# A Nanobody on a Rieske Domain-Containing Protein, Residue by Residue

The target is a Rieske domain-containing protein, and the sequence shown may be one domain of it.

Target sequence: MSTGHRDVVVAGLADLRERERVVVEVDGLELGVYLHAGEVRAWHNVCPHQGGPVCQGKIMPRTIQPLRDDRKSAGPAFHPADRNIVCPWHGFEFDILTGRHPAHSGVGLRPIPVRVEGDEVIVTI

Starting nanobody: QVQLQESGGGLVQPGGSLRLSCAASGTTVSRIPMGWYRQAPGKERELVASILTDGSASYAESVEGRFTISRDNVKNTLYLQMNSLKPEDTAMYYCRDFQSGSWGQGTQVTVSS

Backbone model:
Amino acid sequence: MSTGHRDVVVAGLADLRERERVVVEVDGLELGVYLHAGEVRAWHNVCPHQGGPVCQGKIMPRTIQPLRDDRKSAGPAFHPADRNIVCPWHGFEFDILTGRHPAHSGVGLRPIPVRVEGDEVIVTI
Amino acid sequence: QVQLQESGGGLVQPGGSLRLSCAASGTTVSRIPMGWYRQAPGKERELVASILTDGSASYAESVEGRFTISRDNVKNTLYLQMNSLKPEDTAMYYCRDFQSGSWGQGTQVTVSS
């Protein structure tokens, strides 16, 4: 208990299918577990900006700026598939699958190892 | 240490109802995710219902609309209300504390005419 990793069931797979995400606490560690595009991810519920509860944030399409044939902006639009987690404190956005800020800095969410076995969603702490 | 004790199983006719109970000690059922599993002879154990810390519940397709998971914080007990029982619901039923990984001993449900 004082050392090493352990596997913990945090949800049933049906919970993720029905809710996009679940927020859970394991051994004092709060994390968000997401299912997107058939992939599962778990992120520490701490925004790298100032520590906000990022996993309580909304999931929004990534904003893009498509171009017209004359290479001028056609106005803002939403990426058809990419989704961001939006921290509720200051609106920082992180790609749901990579955990990275869209401006590609060194800023990202802390990953928690996660997998699905049968009907169970399992994290490794 | 977490201990879980199931009760409420028995023999029931098709279409009948049972309520399973899982009395917990060493943990607080309202603060952890939990689930009910079942295992029929010759089959793998399957998750049939789960309840998350915020009270949100989810079900296997085979039982949705017929089973309801709930909890009673005063009695520190998890429940599975099983309605419209079918012979294919015959199994040993187990509760599980997801956080500790602890299992109960199981309670048998037999649906037979």
């Amino acid at each position: 208990m004082s050392t090493g990793h352990r596997d913990v069931v945090v949800a049933g797979l049906a919970d993720l299918r029905e809710r996009e995400r679940v927020v859970v606490e394991v051994d004092g560690l709060e994390l968000g577990v997401y299912l997107h595009a058939g992939e599962v991810r778990a992120w520490h519920n701490v925004c790298p900006h100032q520590g906000g509860p990022v996993c309580q944030g909304k999931i929004m399409p990534r904003t893009i700026q498509p171009l017209r044939d004359d290479r001028k902006s056609a106005g803002p639009a939403f990426h058809p598939a990419d989704r961001n987690i939006v921290c509720p404190w200051h609106g920082f956005e992180f790609d749901i699958l990579t955990g990275r800020h869209p401006a590609h800095s060194g800023v990202g969410l802390r990953p928690i190892p996660v997998r699905v076995e049968g009907d169970e969603v399992i994290v490794t702490i | 240490q977490v201990q879980l004790q199931e009760s409420g199983g028995g023999l029931v006719q098709p279409g009948g109802s049972l309520r399973l109970s899982c009395a917990a000690s060493g943990t607080t059922v309202s603060r952890i995710p939990m689930g009910w599993y079942r295992q029929a002879p010759g089959k793998e154990r399957e998750l049939v219902a789960s309840i998350l810390t915020d009270g949100s519940a989810s079900y296997a397709e085979s039982v949705e609309g017929r089973f309801t998971i709930s909890r009673d914080n005063v009695k520190n007990t998890l429940y599975l209300q099983m309605n419209s029982l079918k012979p294919e619901d015959t199994a040993m039923y187990y509760c599980r504390d997801f956080q500790s990984g602890s299992w109960g001993q199981g309670t048998q449900v037999t649906v037979s005419s």

Every structure and every binding outcome below is computed by a model; none has been measured in an experiment.

## The CDR3 tip and the CDR2 loop

Trial 1 is the mutation Q99Y, in CDR3 of the binder. One would expect the Q99Y variant, compared with the running best (here the starting design), to bind the target about as tightly. Q99 uses its backbone to hydrogen-bond to the target's R6. In the model, Y99 gives up that bond and rests against the target's V26 instead, while the backbone of the binder's L47 gains a hydrogen bond to the target's D119. An aromatic ring suits a valine, so the gains and the loss may roughly cancel. The starting design stays the running best.

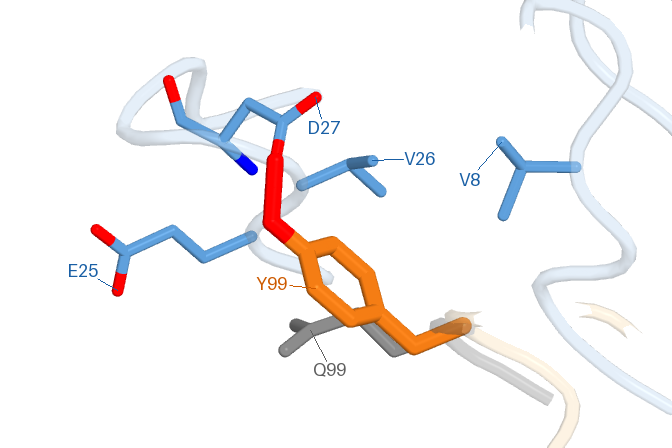
Close-up of Q99Y, with the old side chain in gray, the new one in orange and target residues, including V26 and E25, in blue. These views use one predicted model apiece and draw its polar contacts as dashes; the description keeps to bonds found in a majority of the models.

Trial 2 combines S50A, in CDR2, with F98S, in CDR3. All told, the S50A and F98S variant is predicted to bind the target far more weakly. In the running best, S50 hydrogen-bonds to the target's D15, and F98 lies against the target's V9 and A11. Alanine has no hydroxyl to offer D15, and serine has little nonpolar surface for V9 and A11, which probably hurts. The model finds no reliable placement for the variant, and the pair can't be separated here. The starting design is kept.

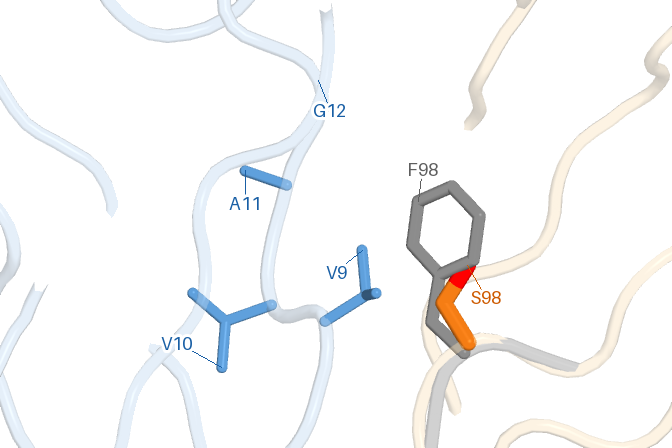
Close-up of F98S, laid onto the earlier design's pose, with target residues V9, V10, A11 and G12.

Trial 3 combines A57Q and S58H, neighbors in CDR2. Under A57Q and S58H, the interface with the target is expected to become far weaker. Before the change, the backbone of A57 hydrogen-bonds to the target's R19, while S58 touches A14 and D15 and hydrogen-bonds to D15, E18 and R19. Both replacements are much larger than the residues they displace, so crowding is a plausible cause. The variant's pose is too uncertain to show which mutation matters more. The starting design remains in place.

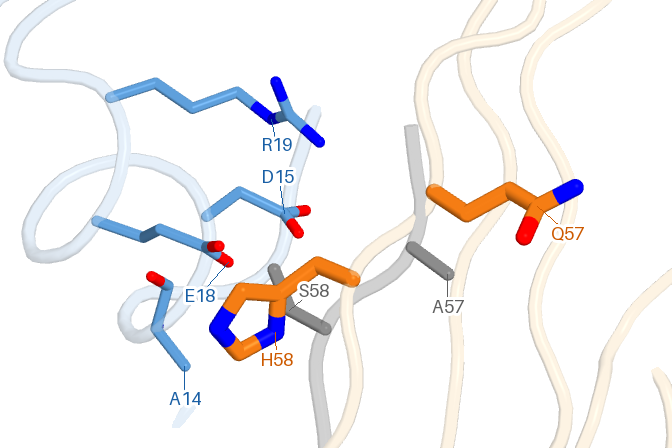
Close-up of S58H and A57Q, with target residues A14, D15, E18 and R19.

## CDR1 beside CDR3

Trial 4 combines P33N, in CDR1, with Q99Y, the CDR3 mutation from Trial 1. One would expect the P33N and Q99Y variant, compared with the running best, to bind the target more tightly. P33 makes only slight contact with the target's V10; the side chain of N33 hydrogen-bonds to V10's backbone. Y99 again meets V26 in place of the backbone bond to R6. The binder's L52 also shifts its contacts, gaining R19 and losing A11. Since Q99Y alone made no clear difference, the gain seems to need N33, whether by itself or together with Y99. An amide can hydrogen-bond where proline's side chain cannot. This variant becomes the running best.

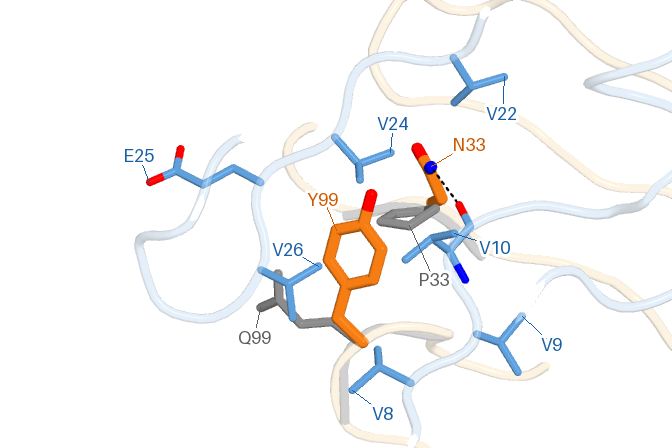
Close-up of Q99Y and P33N, with target residues including V10 and V26.

Trial 5 is the mutation D54T, in CDR2. All told, the D54T variant is predicted to bind the target far more weakly. D54 has no steady contact with the target in the running best, and the model gives no trustworthy position for T54. The mutation removes a negative charge, but the contacts don't explain why that would cost so much. D54 is retained.

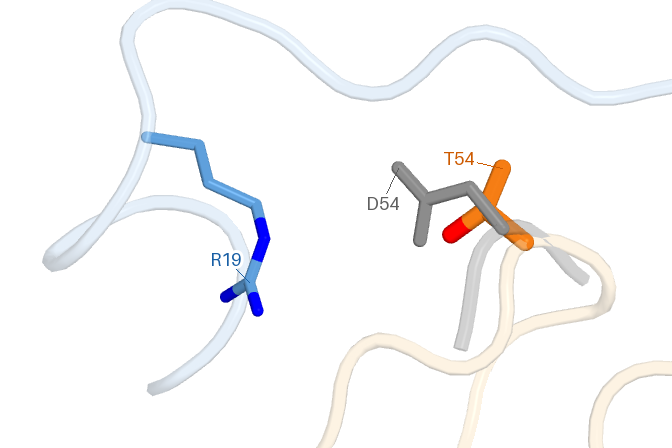
Close-up of D54T, with target residue R19.

Trial 6 is the mutation R31S, in CDR1. Under R31S, the interface with the target is expected to become far weaker. R31, like D54, has no steady contact with the target, so no lost contact accounts for the result. Serine is smaller and uncharged, and the variant's modelled pose is unreliable. The cause stays open, and the running best keeps R31.

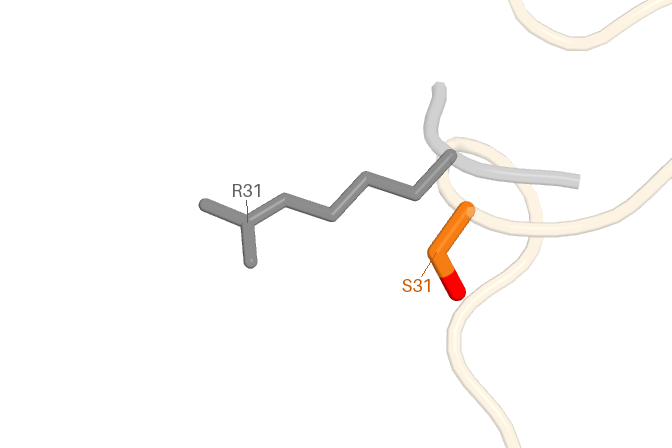
Close-up of R31S, where no target residue is close enough to be drawn.

## CDR1, CDR2 and the arginine of CDR3

Trial 7 combines N33R, in CDR1, with S58T, in CDR2. One would expect the N33R and S58T variant, compared with the running best, to bind the target far more weakly. N33 holds the backbone of V10, and S58 sits against the target's A14 and D15 with hydrogen bonds to D15 and E18. Arginine is much longer than asparagine and may not fit where N33 does. Threonine keeps serine's hydroxyl and adds only a methyl group, yet its share of the loss is unknown. With no dependable pose for the pair, the running best is unchanged.

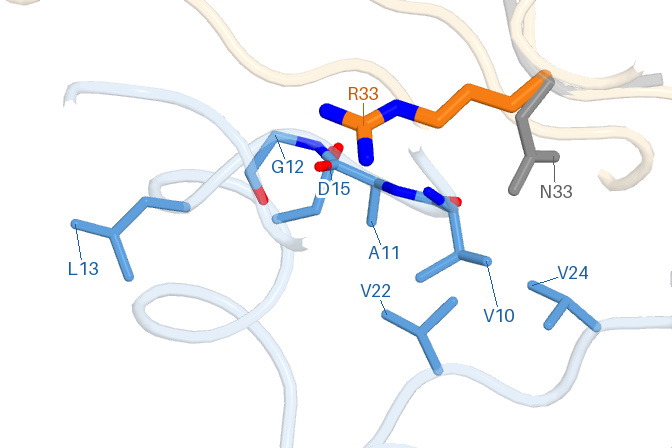
Close-up of N33R, laid onto the earlier design's pose, with target residues including V10, A11 and V24.

Trial 8 combines S50Y, in CDR2, with R96I, in CDR3. All told, the S50Y and R96I variant is predicted to bind the target far more weakly. S50 hydrogen-bonds to the target's D15, and R96 forms a salt bridge with the target's E120. Isoleucine has no charge with which to answer E120, a likely part of the loss, while tyrosine puts a bulky ring in serine's place. The model can't position this variant with confidence, so the two effects remain tangled. Both original residues stay.

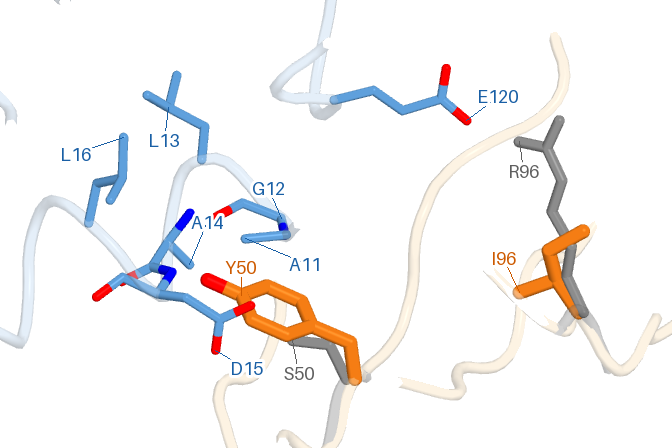
Close-up of S50Y and R96I, laid onto the earlier design's pose, with target residues including D15 and E120.

## L52, F98 and Y99 against the target's nonpolar strands

Trial 9 combines L52F, in CDR2, with Y99S, in CDR3. Under L52F and Y99S, the interface with the target is expected to become far weaker. L52 touches the target's D15, R19 and V22, and Y99 covers V26. Serine is too small to offer V26 the surface that tyrosine does, which may contribute. What phenylalanine does at position 52 can't be read from an unsettled pose. The running best is carried forward as it was.

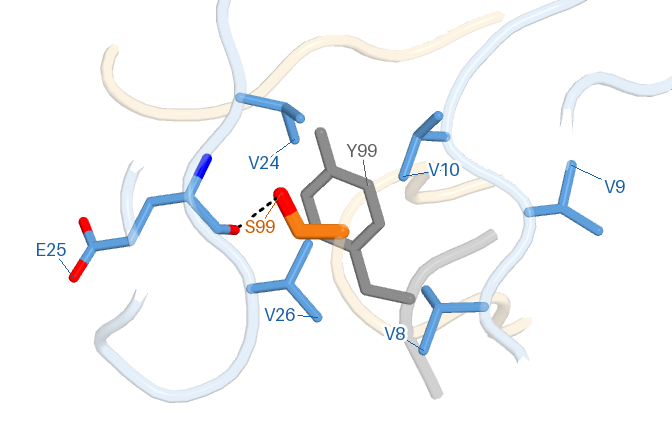
Close-up of Y99S, with target residues including V26 and E25.

Trial 10 combines the same L52F with Y99K. One would expect the L52F and Y99K variant, compared with the running best, to bind the target far more weakly. The contacts at stake are again those of L52 with D15, R19 and V22, and of Y99 with V26. Lysine brings a positive charge to a nonpolar valine, a poor match on chemical grounds. L52F is common to this trial and the one before, so it could be responsible for both losses, but it hasn't been tried alone. The variant's placement is uncertain, and L52 and Y99 are kept.

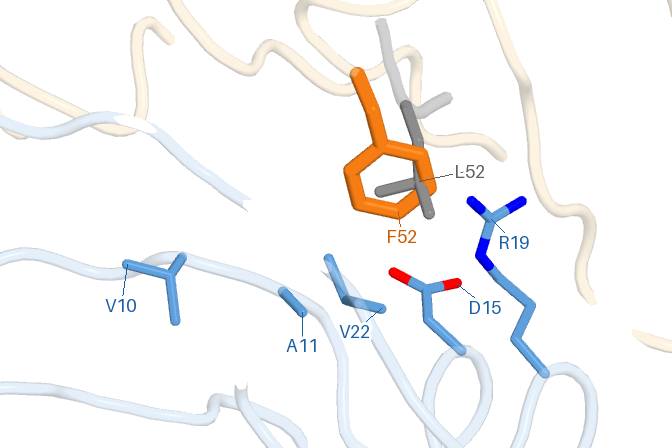
Close-up of L52F, with target residues including D15, R19 and V22.

Trial 11 combines F98H and Y99D, side by side in CDR3. All told, the F98H and Y99D variant is predicted to bind the target far more weakly. F98 lies on the target's V9 and A11, and Y99 on V26. Both replacements are more polar than the rings they displace, and aspartate is charged as well, so a weaker match to these nonpolar residues is a reasonable inference. No firm pose emerges to divide the blame. The running best holds.

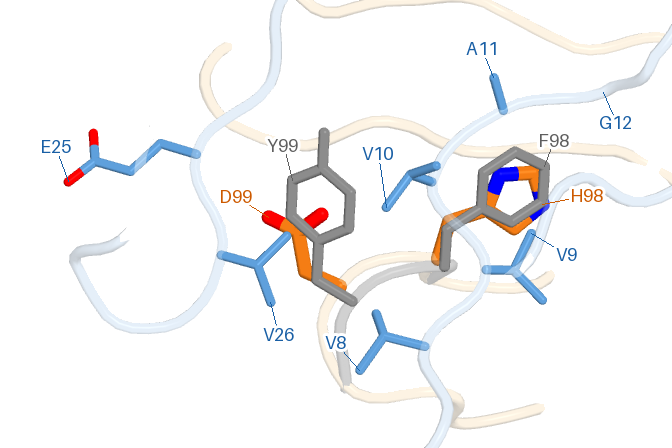
Close-up of F98H and Y99D, laid onto the earlier design's pose, with target residues including V9, A11 and V26.

Trial 12 combines S58R, in CDR2, with Y99R, in CDR3. Under S58R and Y99R, the interface with the target is expected to become far weaker. S58 hydrogen-bonds to the target's D15 and E18, and Y99 rests on V26. Arginine's positive charge might seem to suit those two acids, but its side chain is far larger than serine's and may not fit. At position 99, it sets a charge against a valine. The model commits to no pose, and neither mutation is adopted.

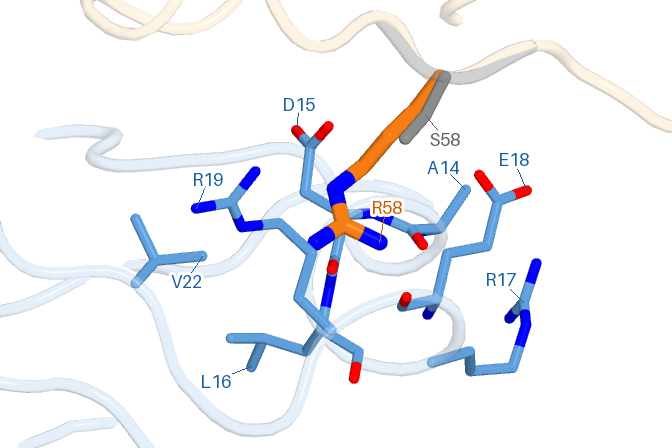
Close-up of S58R, laid onto the earlier design's pose, with target residues including D15, E18 and R19.

Trial 13 combines N33Q, in CDR1, with L52Y, in CDR2. One would expect the N33Q and L52Y variant, compared with the running best, to bind the target far more weakly. N33 hydrogen-bonds to V10's backbone, and L52 contacts D15, R19 and V22. Glutamine carries the same amide as asparagine on a longer side chain, so reach may matter as much as chemistry. Tyrosine is bulkier and more polar than leucine. Either could be the cause, as the predicted pose is not dependable. N33 and L52 both remain.

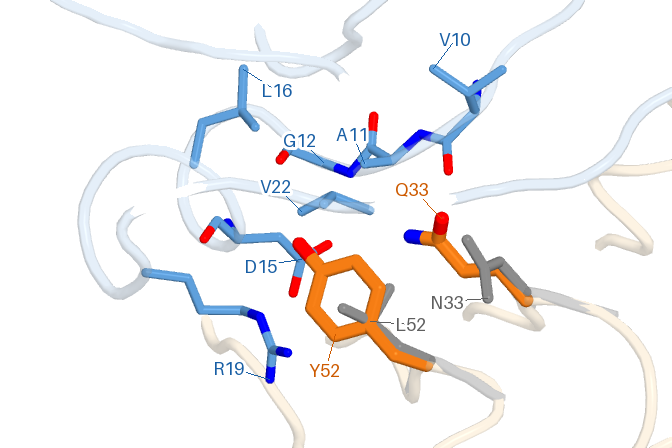
Close-up of N33Q and L52Y, laid onto the earlier design's pose, with target residues including V10, D15 and V22.

Trial 14 combines N33M, in CDR1, with Y99R, in CDR3. All told, the N33M and Y99R variant is predicted to bind the target far more weakly. Methionine lacks the amide with which N33 holds V10's backbone, and arginine again replaces the ring on V26 with a charged chain. Each change plausibly costs something, though the variant has no settled pose from which to apportion the loss. The running best is not replaced.

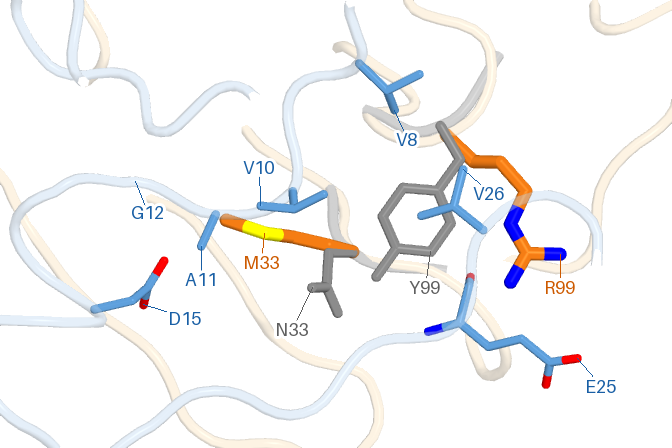
Close-up of Y99R and N33M, laid onto the earlier design's pose, with target residues including V10 and V26.

## The far side of CDR2 and the CDR1 loop

Trial 15 combines S56P and A57F, neighbors in CDR2. Under S56P and A57F, the interface with the target is expected to become far weaker. S56 hydrogen-bonds to the target's R19, and A57 lightly touches D15 and E18. Proline has no hydroxyl to offer R19, and phenylalanine places a large nonpolar ring near two acids. Both are plausible faults, but the uncertain pose cannot rank them. S56 and A57 stay.

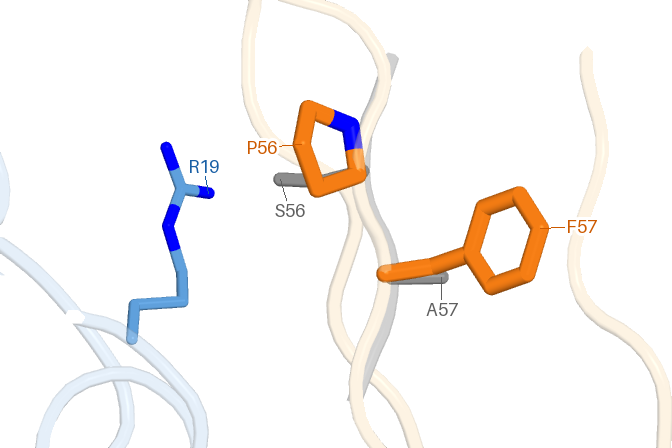
Close-up of A57F and S56P, with target residue R19.

Trial 16 is the mutation I32T, in CDR1. One would expect the I32T variant, compared with the running best, to bind the target more tightly. Neither I32 nor T32 makes a steady contact with the target. Threonine is smaller and more polar than isoleucine, but the contacts do not reveal why that helps. T32 joins N33 and Y99 in the new running best.

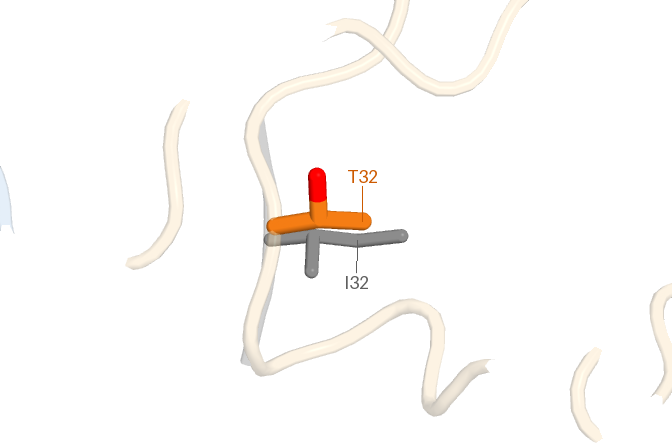
Close-up of I32T, where no target residue is close enough to be drawn.

Trial 17 is the mutation S58M, in CDR2. All told, the S58M variant is predicted to bind the target far more weakly. In the running best, S58 touches A14 and D15 and hydrogen-bonds to D15, E18 and R19. Methionine is longer and has no hydroxyl for these polar partners, the likeliest reason for the loss. Here position 58 changes alone, so the predicted cost belongs to this mutation, even though the resulting pose is unclear. S58 is kept.

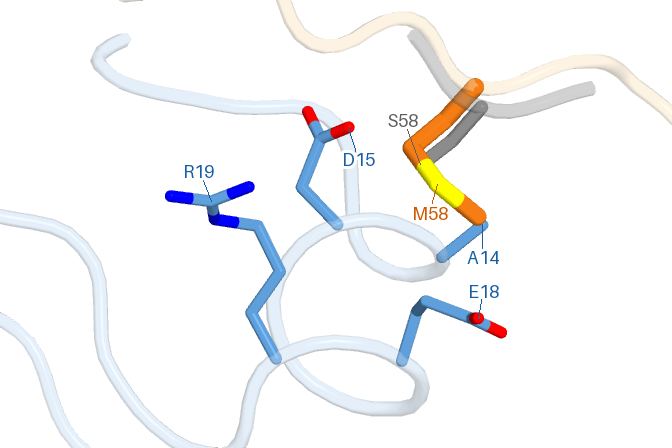
Close-up of S58M, with target residues A14, D15, E18 and R19.

Trial 18 is the mutation L52Q, in CDR2. Under L52Q, the interface with the target is expected to become far weaker. L52 lies against the target's D15, R19 and V22. Glutamine is close to leucine in size but polar, which suggests that the nonpolar character of L52 matters, at least beside V22. The mutation stands alone, so the loss is its own, though the model offers no sure pose for Q52. L52 stays.

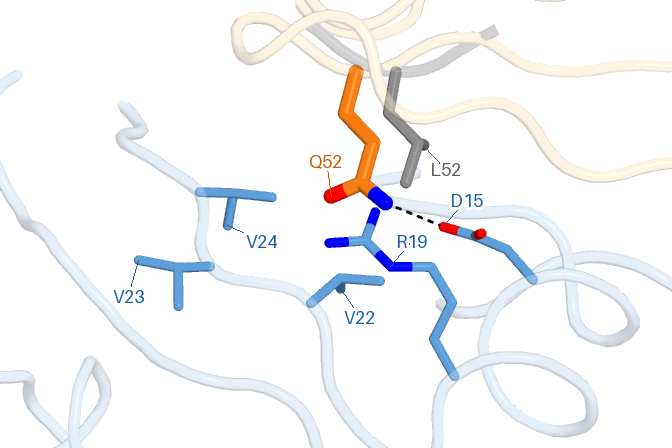
Close-up of L52Q, with target residues including D15, R19 and V22.

## The resulting design

The overall best is the variant from Trial 16, which carries I32T, P33N and Q99Y. It is predicted to bind the target far more tightly than the starting design does.

Final nanobody: QVQLQESGGGLVQPGGSLRLSCAASGTTVSRTNMGWYRQAPGKERELVASILTDGSASYAESVEGRFTISRDNVKNTLYLQMNSLKPEDTAMYYCRDFYSGSWGQGTQVTVSS

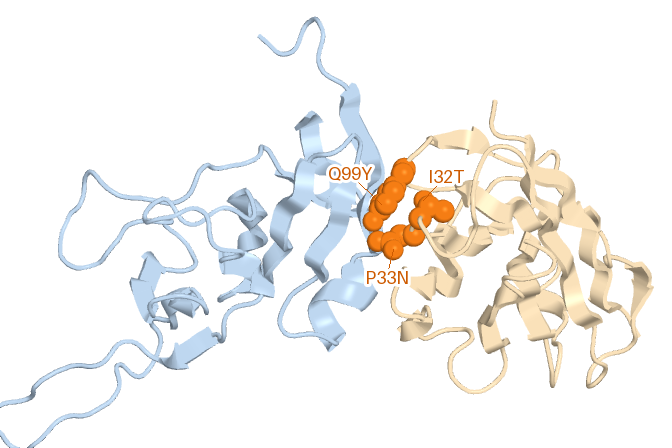
The whole final complex, with the target in pale blue, the binder in pale orange and the side chains that differ from the start as orange spheres.

## What this target wants from a binder

The predictions favor a small serine at position 58, facing the target's D15, E18 and R19. Every replacement tried there falls in a far weaker variant, and S58M does so alone. They also favor leucine at position 52: L52Q fails alone, while the larger F and Y fail only in combinations.

At position 33, an asparagine that can reach V10's backbone is favored. The gain came with Y99 also present, and R, Q and M were tried only alongside other mutations. At position 99, tyrosine suits V26 and, in the final model, its backbone also bonds to R6. Glutamine did about as well in the starting design, while S, K, D and R appear only in losing pairs.

The other contacts call for matching chemistry, with less certainty because their mutations were always paired: an aromatic F98 on V9 and A11, a positive R96 for E120, a small hydroxyl-bearing S50 for D15, and S56 with a small A57 near R19. Framework residues Y37, at E120, and L47, at D119, also contribute contacts but were never varied. The framework's E64 sits close to the target's E18, a pairing of like charges that was left untested.

The predictions advise against bulk or lost hydroxyls in the serine-rich part of CDR2, and against trading nonpolar surface for polarity at L52. Charged side chains facing V26 look unpromising, though unproven. Finally, a residue without contacts is not necessarily free to change: D54T and R31S are each predicted to be very costly, and I32T helpful, for reasons the contacts do not show.